Side-chain changes in a minibinder designed against a Bacteroidota HsdR domain protein

The target is a type I restriction enzyme HsdR N-terminal domain-containing protein from Bacteroidota, with the sequence: MQKLNLPEYGFRVKVNPAGRFVLDIFRRKYVLFTPEEEVRQRFAWFLAREMGYPASLMMTEQSLKLNEMTWRCDILVHKPAGFPAVLVECKAPGVRITRETFDQVARYNLVFRVRYLMVTNGLSHYCCRVDFGLQKVVFLEEIPSYDSLE

The starting design is a 92-residue minibinder: GKYKVRVRYRYKDDPEYPFDKFVEVGDDLEEFLKVTDDIIDEVFDSLEDGVKFKMRIMIEEPDGEKFYINFYGEASDEAKENTKQAVRDFLQ

Co-folded model of the target and the binder:
């Protein structure tokens, strides 16, 4: 696997004839350990261990549903009140992140209205805050800590 | 307007920024990428091996749009090249 620009964490890995699997503590099951899955797992652990995100409020590979629309989210973080506050899109390290990446995420978010959007391919990491009144996204200087989320 | 770049890093758990460099470059993308590469080289030349760091790259394009790219981890030649490539991928 390519070296990532994220801290290494001690993941539990299982190997069998079907492949390599990693324990996803958020889904409580082993999942196929692909390059994209490594990014998802490392970024989720980064948020939890380094940025103060409560693991109990984080979900991986979850769908948001509203008015018959579905958005499959790589990582979803809720506020204690239960509404979604942060959505993370994870890409494999070989996938470029461009401005068009954010246009796609923003279009889905017109419906689901999550305030904080993050994108990572494990090599570079971005966070935007959505201003729904001005219908624009603002790139944040850093990935915010959980306590700084409005 | 001008391309502008600011690169700064700090070590994990240390609020001080031992590196913080800001440069304005004209409106030529290739010149901007060259300048940015040089700054990234300076960062990785100054980083302590085996120590976790956080790095931020702010890019302002000639039209005034600002972007922030974050990098976390430890210094390595691979991390340096990945950083340079990420900037190129975002701007091109």
């Amino acid at each position: 696997m390519q070296k990532l620009n994220l801290p290494e964490y001690g993941f539990r890995v299982k190997v069998n004839p079907a492949g390599r699997f990693v324990l996803d503590i958020f889904r409580r099951k082993y999942v196929l350990f692909t390059p994209e899955e490594e990014v998802r797992q490392r970024f989720a652990w980064f948020l939890a261990r380094e940025m103060g995100y409560p693991a109990s409020l984080m979900m991986t590979e979850q769908s948001l549903k509203l008015n018959e629309m579905t958005w499959r989210c790589d990582i979803l973080v809720h506020k204690p009140a239960g509404f979604p506050a942060v959505l993370v899109e994870c890409k494999a390290p070989g996938v470029r992140i461009t401005r068009e990446t954010f246009d796609q995420v923003a279009r889905y978010n017109l419906v689901f209205r999550v305030r904080y959007l993050m994108v990572t391919n494990g090599l570079s990491h971005y966070c935007c805050r959505v201003d729904f009144g001005l219908q624009k996204v603002v790139f944040l200087e850093e990935i915010p800590s959980y306590d700084s989320l409005e | 307007g001008k391309y502008k770049v600011r690169v700064r890093y700090r070590y994990k758990d240390d609020p001080e920024y031992p590196f913080d460099k800001f440069v304005e470059v004209g409106d030529d993308l290739e010149e901007f990428l060259k300048v940015t590469d040089d700054i990234i080289d300076e960062v990785f030349d100054s980083l302590e091996d085996g120590v976790k760091f956080k790095m931020r790259i702010m890019i302002e394009e000639p039209d005034g749009e600002k972007f922030y790219i974050n990098f976390y981890g430890e210094a390595s030649d691979e991390a340096k090249e990945n950083t340079k490539q990420a900037v190129r991928d975002f701007l091109q």

The site centres on the target strand that carries Ser124, His125 and Tyr126, together with the stretch from Phe139 to Ile143. The binder lays its fourth strand across this surface, with a backbone hydrogen bond to target His125. Its second helix reaches target Leu123, Arg96, Arg99 and Phe102, and salt bridges form with target Glu50, Arg96, Arg99, Glu141 and Glu142.

All structures and binding effects described here are computational estimates, and none has been checked by experiment. Each mutant carries one change to the binder and is compared with the template, the best design up to that point.

1. Changing Ser76 to Trp leaves predicted binding unchanged. The serine, in a binder loop, only grazes target Lys3, whereas the tryptophan lies against target Lys3, Leu4 and Leu123 and hydrogen-bonds to Asn5. Binder Phe90 also gains a backbone hydrogen bond to target Arg99. These additions bring no evident benefit, and the serine stays.

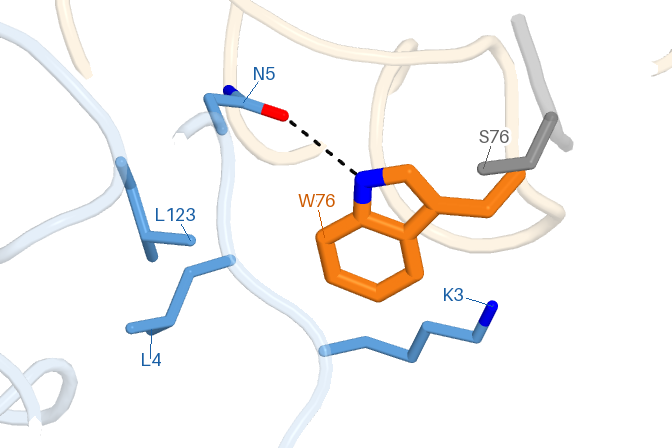
Ser76 to Trp beside target Lys3, Leu4, Asn5 and Leu123, with the old side chain in gray, the new one in orange and target residues in blue. In every panel, a dashed line is a polar contact in that particular model; some don't hold up in repeat predictions, and the text doesn't count them.

2. With Tyr68 changed to Leu, predicted binding is reduced. Both side chains rest on target Phe139, Leu140 and Glu141 from the fourth strand, but a flat aromatic ring probably covers this patch better. Elsewhere, binder Arg56 loses its salt bridge to target Glu141, and binder Asn70 gains a hydrogen bond to the backbone of target His125. The tyrosine is retained.

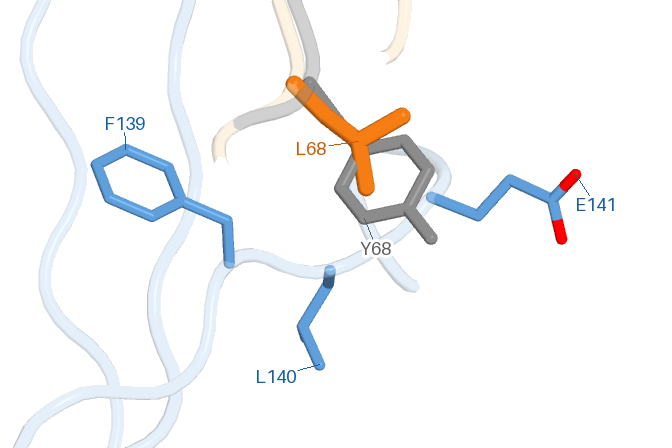
Tyr68 to Leu, with target Phe139, Leu140 and Glu141.

3. The Lys66 to Ser mutant scores below the template. Either residue at this fourth-strand position makes only marginal contact with target Phe139, so the contacts do not explain the decline. The change is discarded.

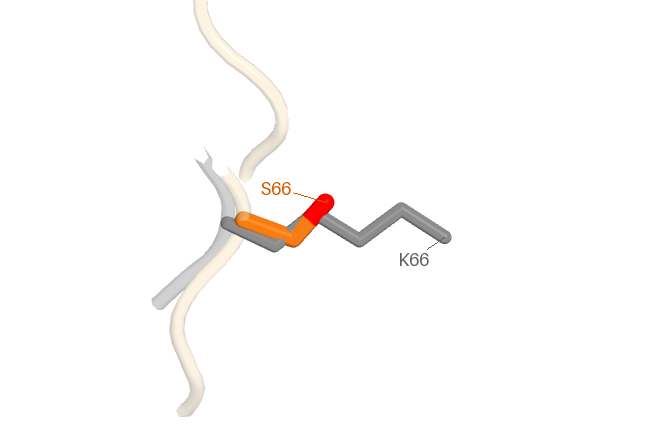
Lys66 to Ser, with no target residue near enough to be drawn.

4. Asn82 to Lys underperforms in silico. This residue of the second helix sits against target Leu123 before and after the change. A long, positively charged side chain may be a poor match for that hydrophobic neighbour, especially with target Lys3 nearby. The template keeps its asparagine.

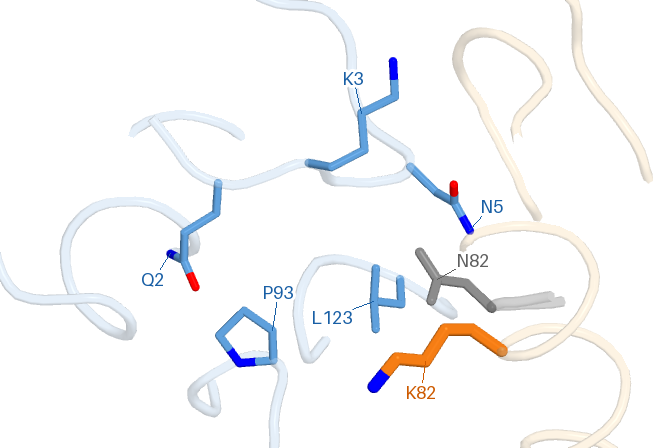
Asn82 to Lys, with target Gln2, Lys3, Asn5, Pro93 and Leu123.

5. When Phe90 is changed to Leu, the modelled interface improves. The phenylalanine, near the end of the second helix, packs against target Thr98, Arg99, Phe102, Tyr126 and Phe139. The leucine gives up that packing and makes a backbone hydrogen bond to target Arg99, while binder Glu74 forms a salt bridge with target Lys3. The contacts offer no clear explanation, though a smaller side chain may let the binder settle more comfortably. This mutant becomes the template.

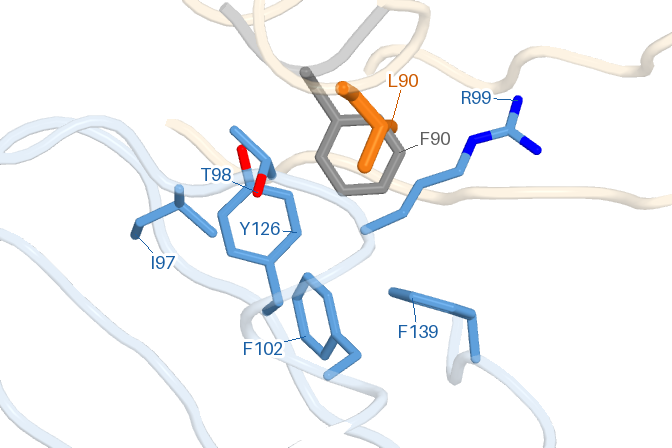
Phe90 to Leu, with target Ile97, Thr98, Arg99, Phe102, Tyr126 and Phe139.

6. Changing Asn70 to Leu greatly improves predicted binding. In the middle of the fourth strand, the asparagine lies against target His125 and pairs with it backbone to backbone. The leucine preserves both interactions and also reaches target Glu142 and Ile143. The likely benefit is that a nonpolar side chain fills the space between the histidine and the isoleucine, where a polar amide is costly to bury. Leu70 joins Leu90 in the template.

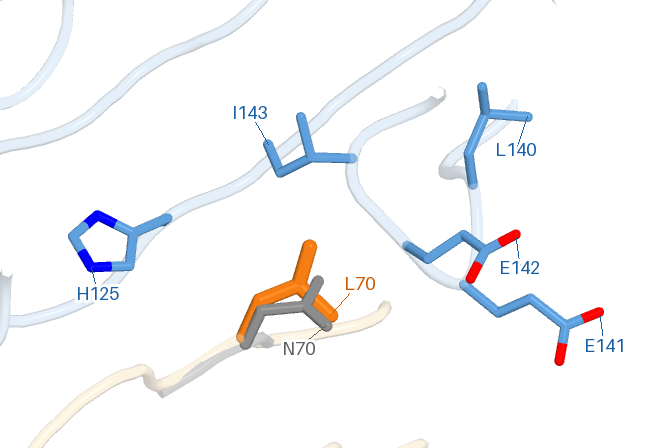
Asn70 to Leu, with target His125, Leu140, Glu141, Glu142 and Ile143.

7. Ala86 to Tyr scores far below the template. The alanine, on the second helix, lightly brushes target Ser124 and Tyr126, while the tyrosine presses on target Leu123 and Ser124. Binder Glu74 gains packing on target Lys3, but binder Lys12 loses its salt bridge to target Glu50. The ring is probably too large for the gap and shifts the binder. Alanine is kept.

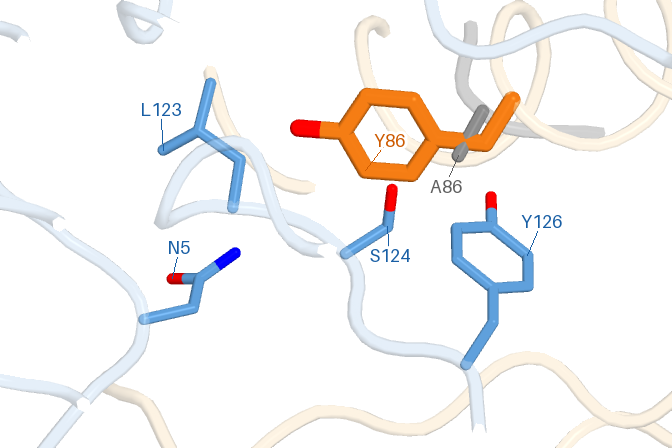
Ala86 to Tyr, with target Asn5, Leu123, Ser124 and Tyr126.

8. On changing Tyr68 to Pro, the modelled interface deteriorates sharply. Of the tyrosine's partners on the target, proline keeps Phe139 and loses Leu140 and Glu141. Binder Leu90 also loses its hydrogen bond to target Arg99, although binder Ile69 and Leu70 pick up target Ser124 and Glu141, respectively. Besides removing the aromatic surface, proline lacks a backbone NH and is likely to distort the strand. The change is not adopted.

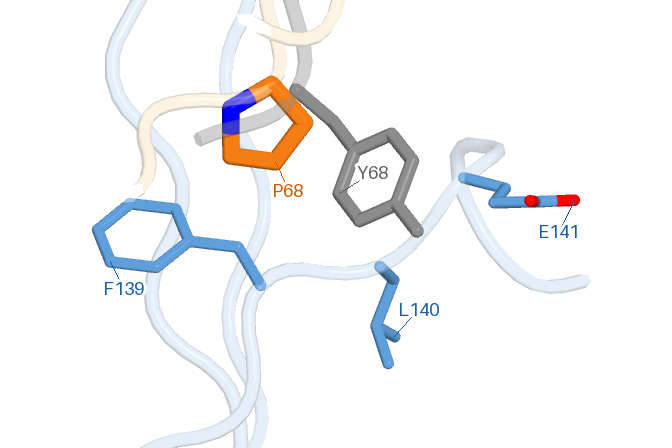
Tyr68 to Pro, with target Phe139, Leu140 and Glu141.

9. Tyr72 to Phe scores level with the template. Either ring, projecting from the fourth strand, packs against target Phe46, His125 and Ile143. The backbone hydrogen bond to target Leu6 disappears without apparent cost. The ring seems to supply the useful contact with little help from the hydroxyl, and the template stays as it is.

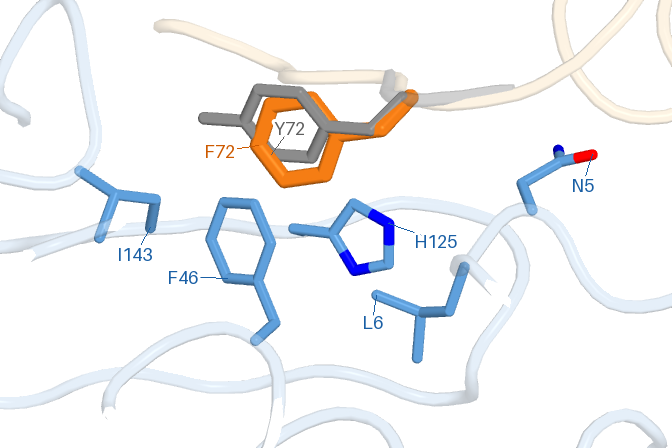
Tyr72 to Phe, with target Asn5, Leu6, Phe46, His125 and Ile143.

10. Changing Asn82 to Ser makes no appreciable difference to predicted binding. The serine maintains the contact with target Leu123 and adds a hydrogen bond to target Asn5. Set beside the lysine of mutant 4, this suggests that the position accommodates short, neutral polar residues more readily than a long, charged one. Asn82 remains.

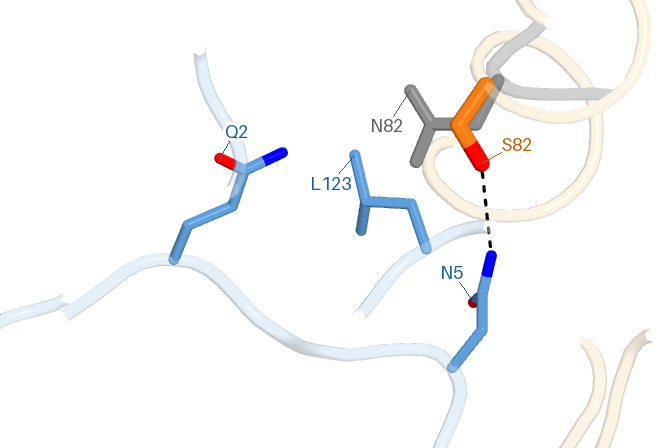
Asn82 to Ser, with target Gln2, Asn5 and Leu123.

11. The Phe67 to Met mutant is about as likely to bind as the template, by the model. The phenylalanine, on the fourth strand, contacts target Arg99 and Phe139, and the methionine holds only Phe139. A flexible hydrophobic side chain appears sufficient here, but it offers no advantage and is not carried forward.

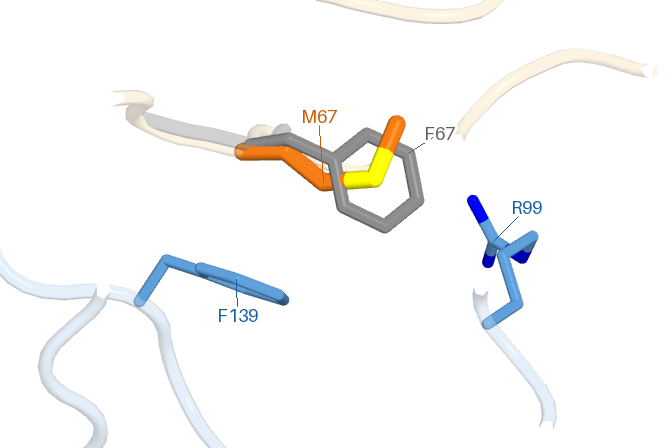
Phe67 to Met, with target Arg99 and Phe139.

12. With Glu74 changed to Ser, predicted binding is unchanged. The glutamate, in a binder loop, forms a salt bridge with target Lys3, whereas the serine has no persistent partner on the target. Charge pairs exposed to water often contribute little, which may be the case here. The template keeps Glu74.

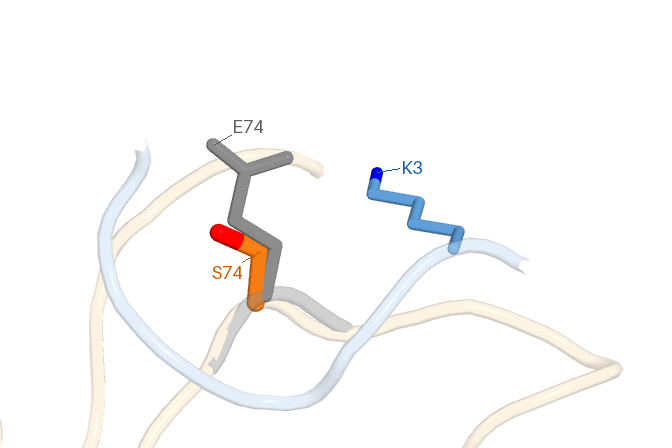
Glu74 to Ser, with target Lys3.

13. Leu91 to Tyr performs on a par with the template in silico. At this end of the second helix, both residues merely skim target Arg99. The larger ring finds no new surface to cover, and the leucine is left in place.

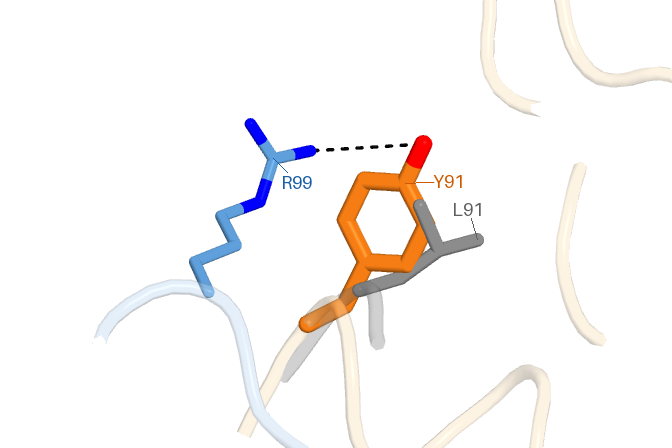
Leu91 to Tyr, with target Arg99.

14. Changing Arg56 to Thr leaves the modelled interface about as favourable as before. From the third strand, the arginine packs against target Glu141, hydrogen-bonds to its backbone and forms a salt bridge with it. Threonine keeps the packing and the hydrogen bond, so the charge pair appears dispensable. Its loss is therefore a doubtful explanation for mutant 2. Arg56 is retained.

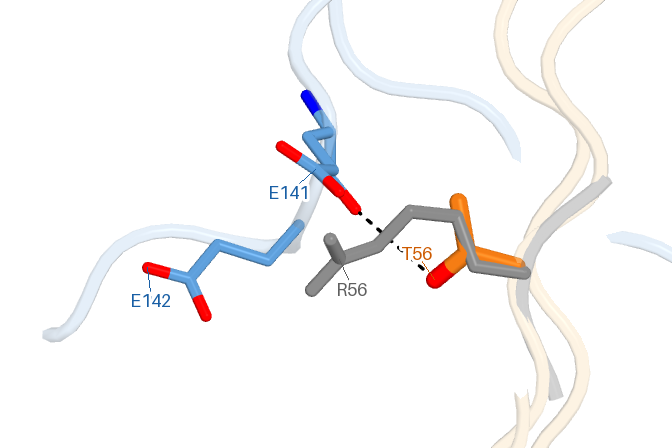
Arg56 to Thr, with target Glu141 and Glu142.

15. The Leu70 to Gly mutant is far less likely to bind, by the model. The backbone hydrogen bond to target His125 survives, but the packing on target His125, Glu142 and Ile143 is gone. Binder Arg56 loses its salt bridge to target Glu141 and touches Glu142, and binder Phe71 gains target Leu123. Together with mutant 6, this points to the leucine side chain as the source of the predicted gain, though glycine may also loosen the strand. Leu70 stays.

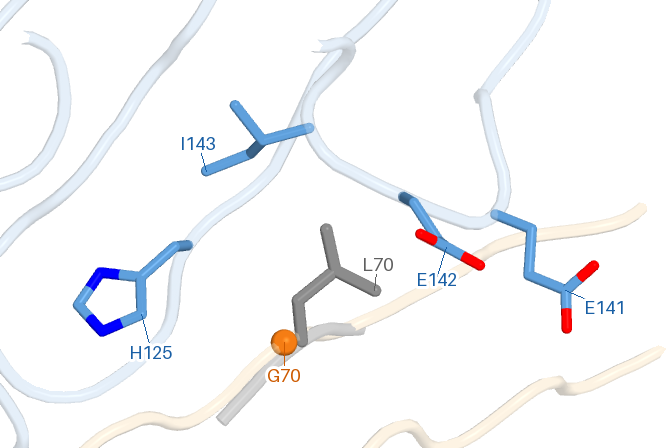
Leu70 to Gly, with target His125, Glu141, Glu142 and Ile143.

16. Ala79 to Met outperforms the template in silico. The alanine, on the second helix, has no lasting contact with the target, while the longer methionine reaches target Asn5 and packs against it. Binder Tyr72 loses its backbone hydrogen bond to target Leu6, but the added surface presumably outweighs this. Met79 is carried into the template.

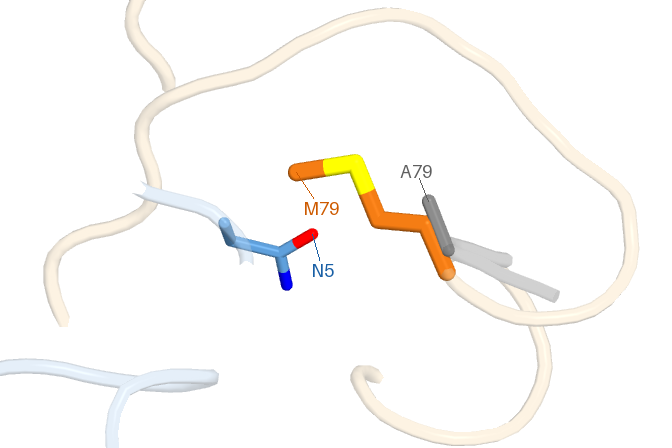
Ala79 to Met, with target Asn5.

17. With Ala86 changed to Met, predicted binding is reduced. Like the tyrosine of mutant 7, methionine replaces light contact with target Ser124 and Tyr126 by packing on Leu123 and Ser124. Binder Tyr72 regains its bond to target Leu6, but binder Phe71 loses target Ser124, and binder Arg56 loses its hydrogen bond to the backbone of target Glu141. Crowding is again the likely cause, perhaps milder because methionine can flex. The alanine is kept.

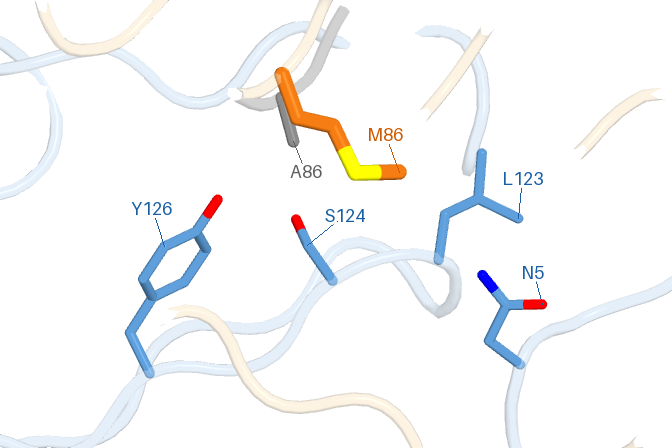
Ala86 to Met, with target Asn5, Leu123, Ser124 and Tyr126.

18. Tyr72 to Phe, now made in the template containing Met79, leaves predicted binding unchanged. Both rings lie against target Phe46 and His125, which again suggests that the hydroxyl adds little. The tyrosine remains.

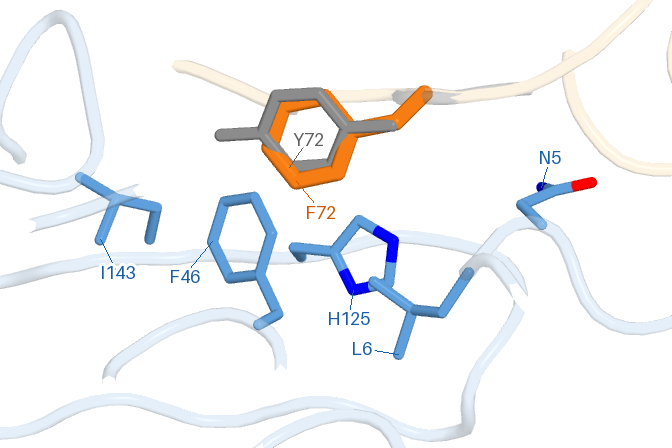
Tyr72 to Phe, with target Asn5, Leu6, Phe46, His125 and Ile143.

The best design overall is mutant 16, which combines Phe90 to Leu, Asn70 to Leu and Ala79 to Met. It scores far above the starting design, and its interface is predicted with confidence. Its sequence is: GKYKVRVRYRYKDDPEYPFDKFVEVGDDLEEFLKVTDDIIDEVFDSLEDGVKFKMRIMIEEPDGEKFYILFYGEASDEMKENTKQAVRDLLQ

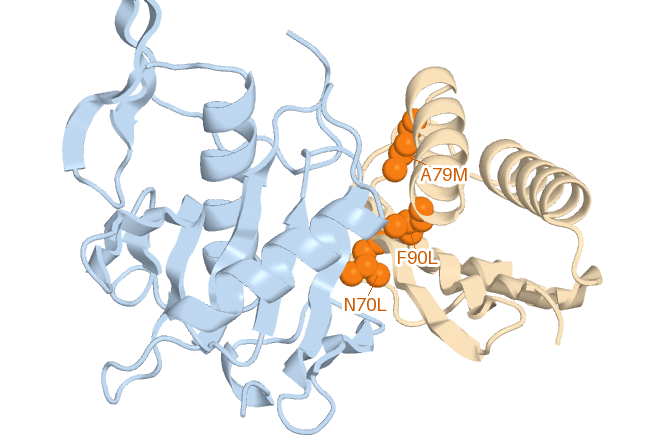
The whole final complex, with the target in pale blue, the binder in pale orange and the side chains that differ from the start as orange spheres.

Against this target, the predictions favour an interface carried by the binder's fourth strand, paired with target His125 and bearing nonpolar side chains. Binder position 70 shows the clearest preference, with leucine packing on target His125, Glu142 and Ile143 and scoring far above asparagine or glycine. Position 68 does best with tyrosine over target Phe139 to Glu141. Position 72 accepts either tyrosine or phenylalanine against target Phe46 and His125, and position 67 accepts phenylalanine or methionine against target Phe139.

On the binder's second helix, the predictions favour a size suited to each position: methionine at 79 to reach target Asn5, a short neutral residue at 82, alanine at 86, and leucine over phenylalanine at 90. The salt bridges from binder positions 56 and 74 can each be removed with little predicted effect, while those from Lys12, Glu61 and Asp89 are not tested directly. The changes to avoid, by the model, are bulk at 86, lysine at 82, leucine or especially proline at 68, glycine at 70 and, for reasons the contacts do not reveal, serine in place of Lys66.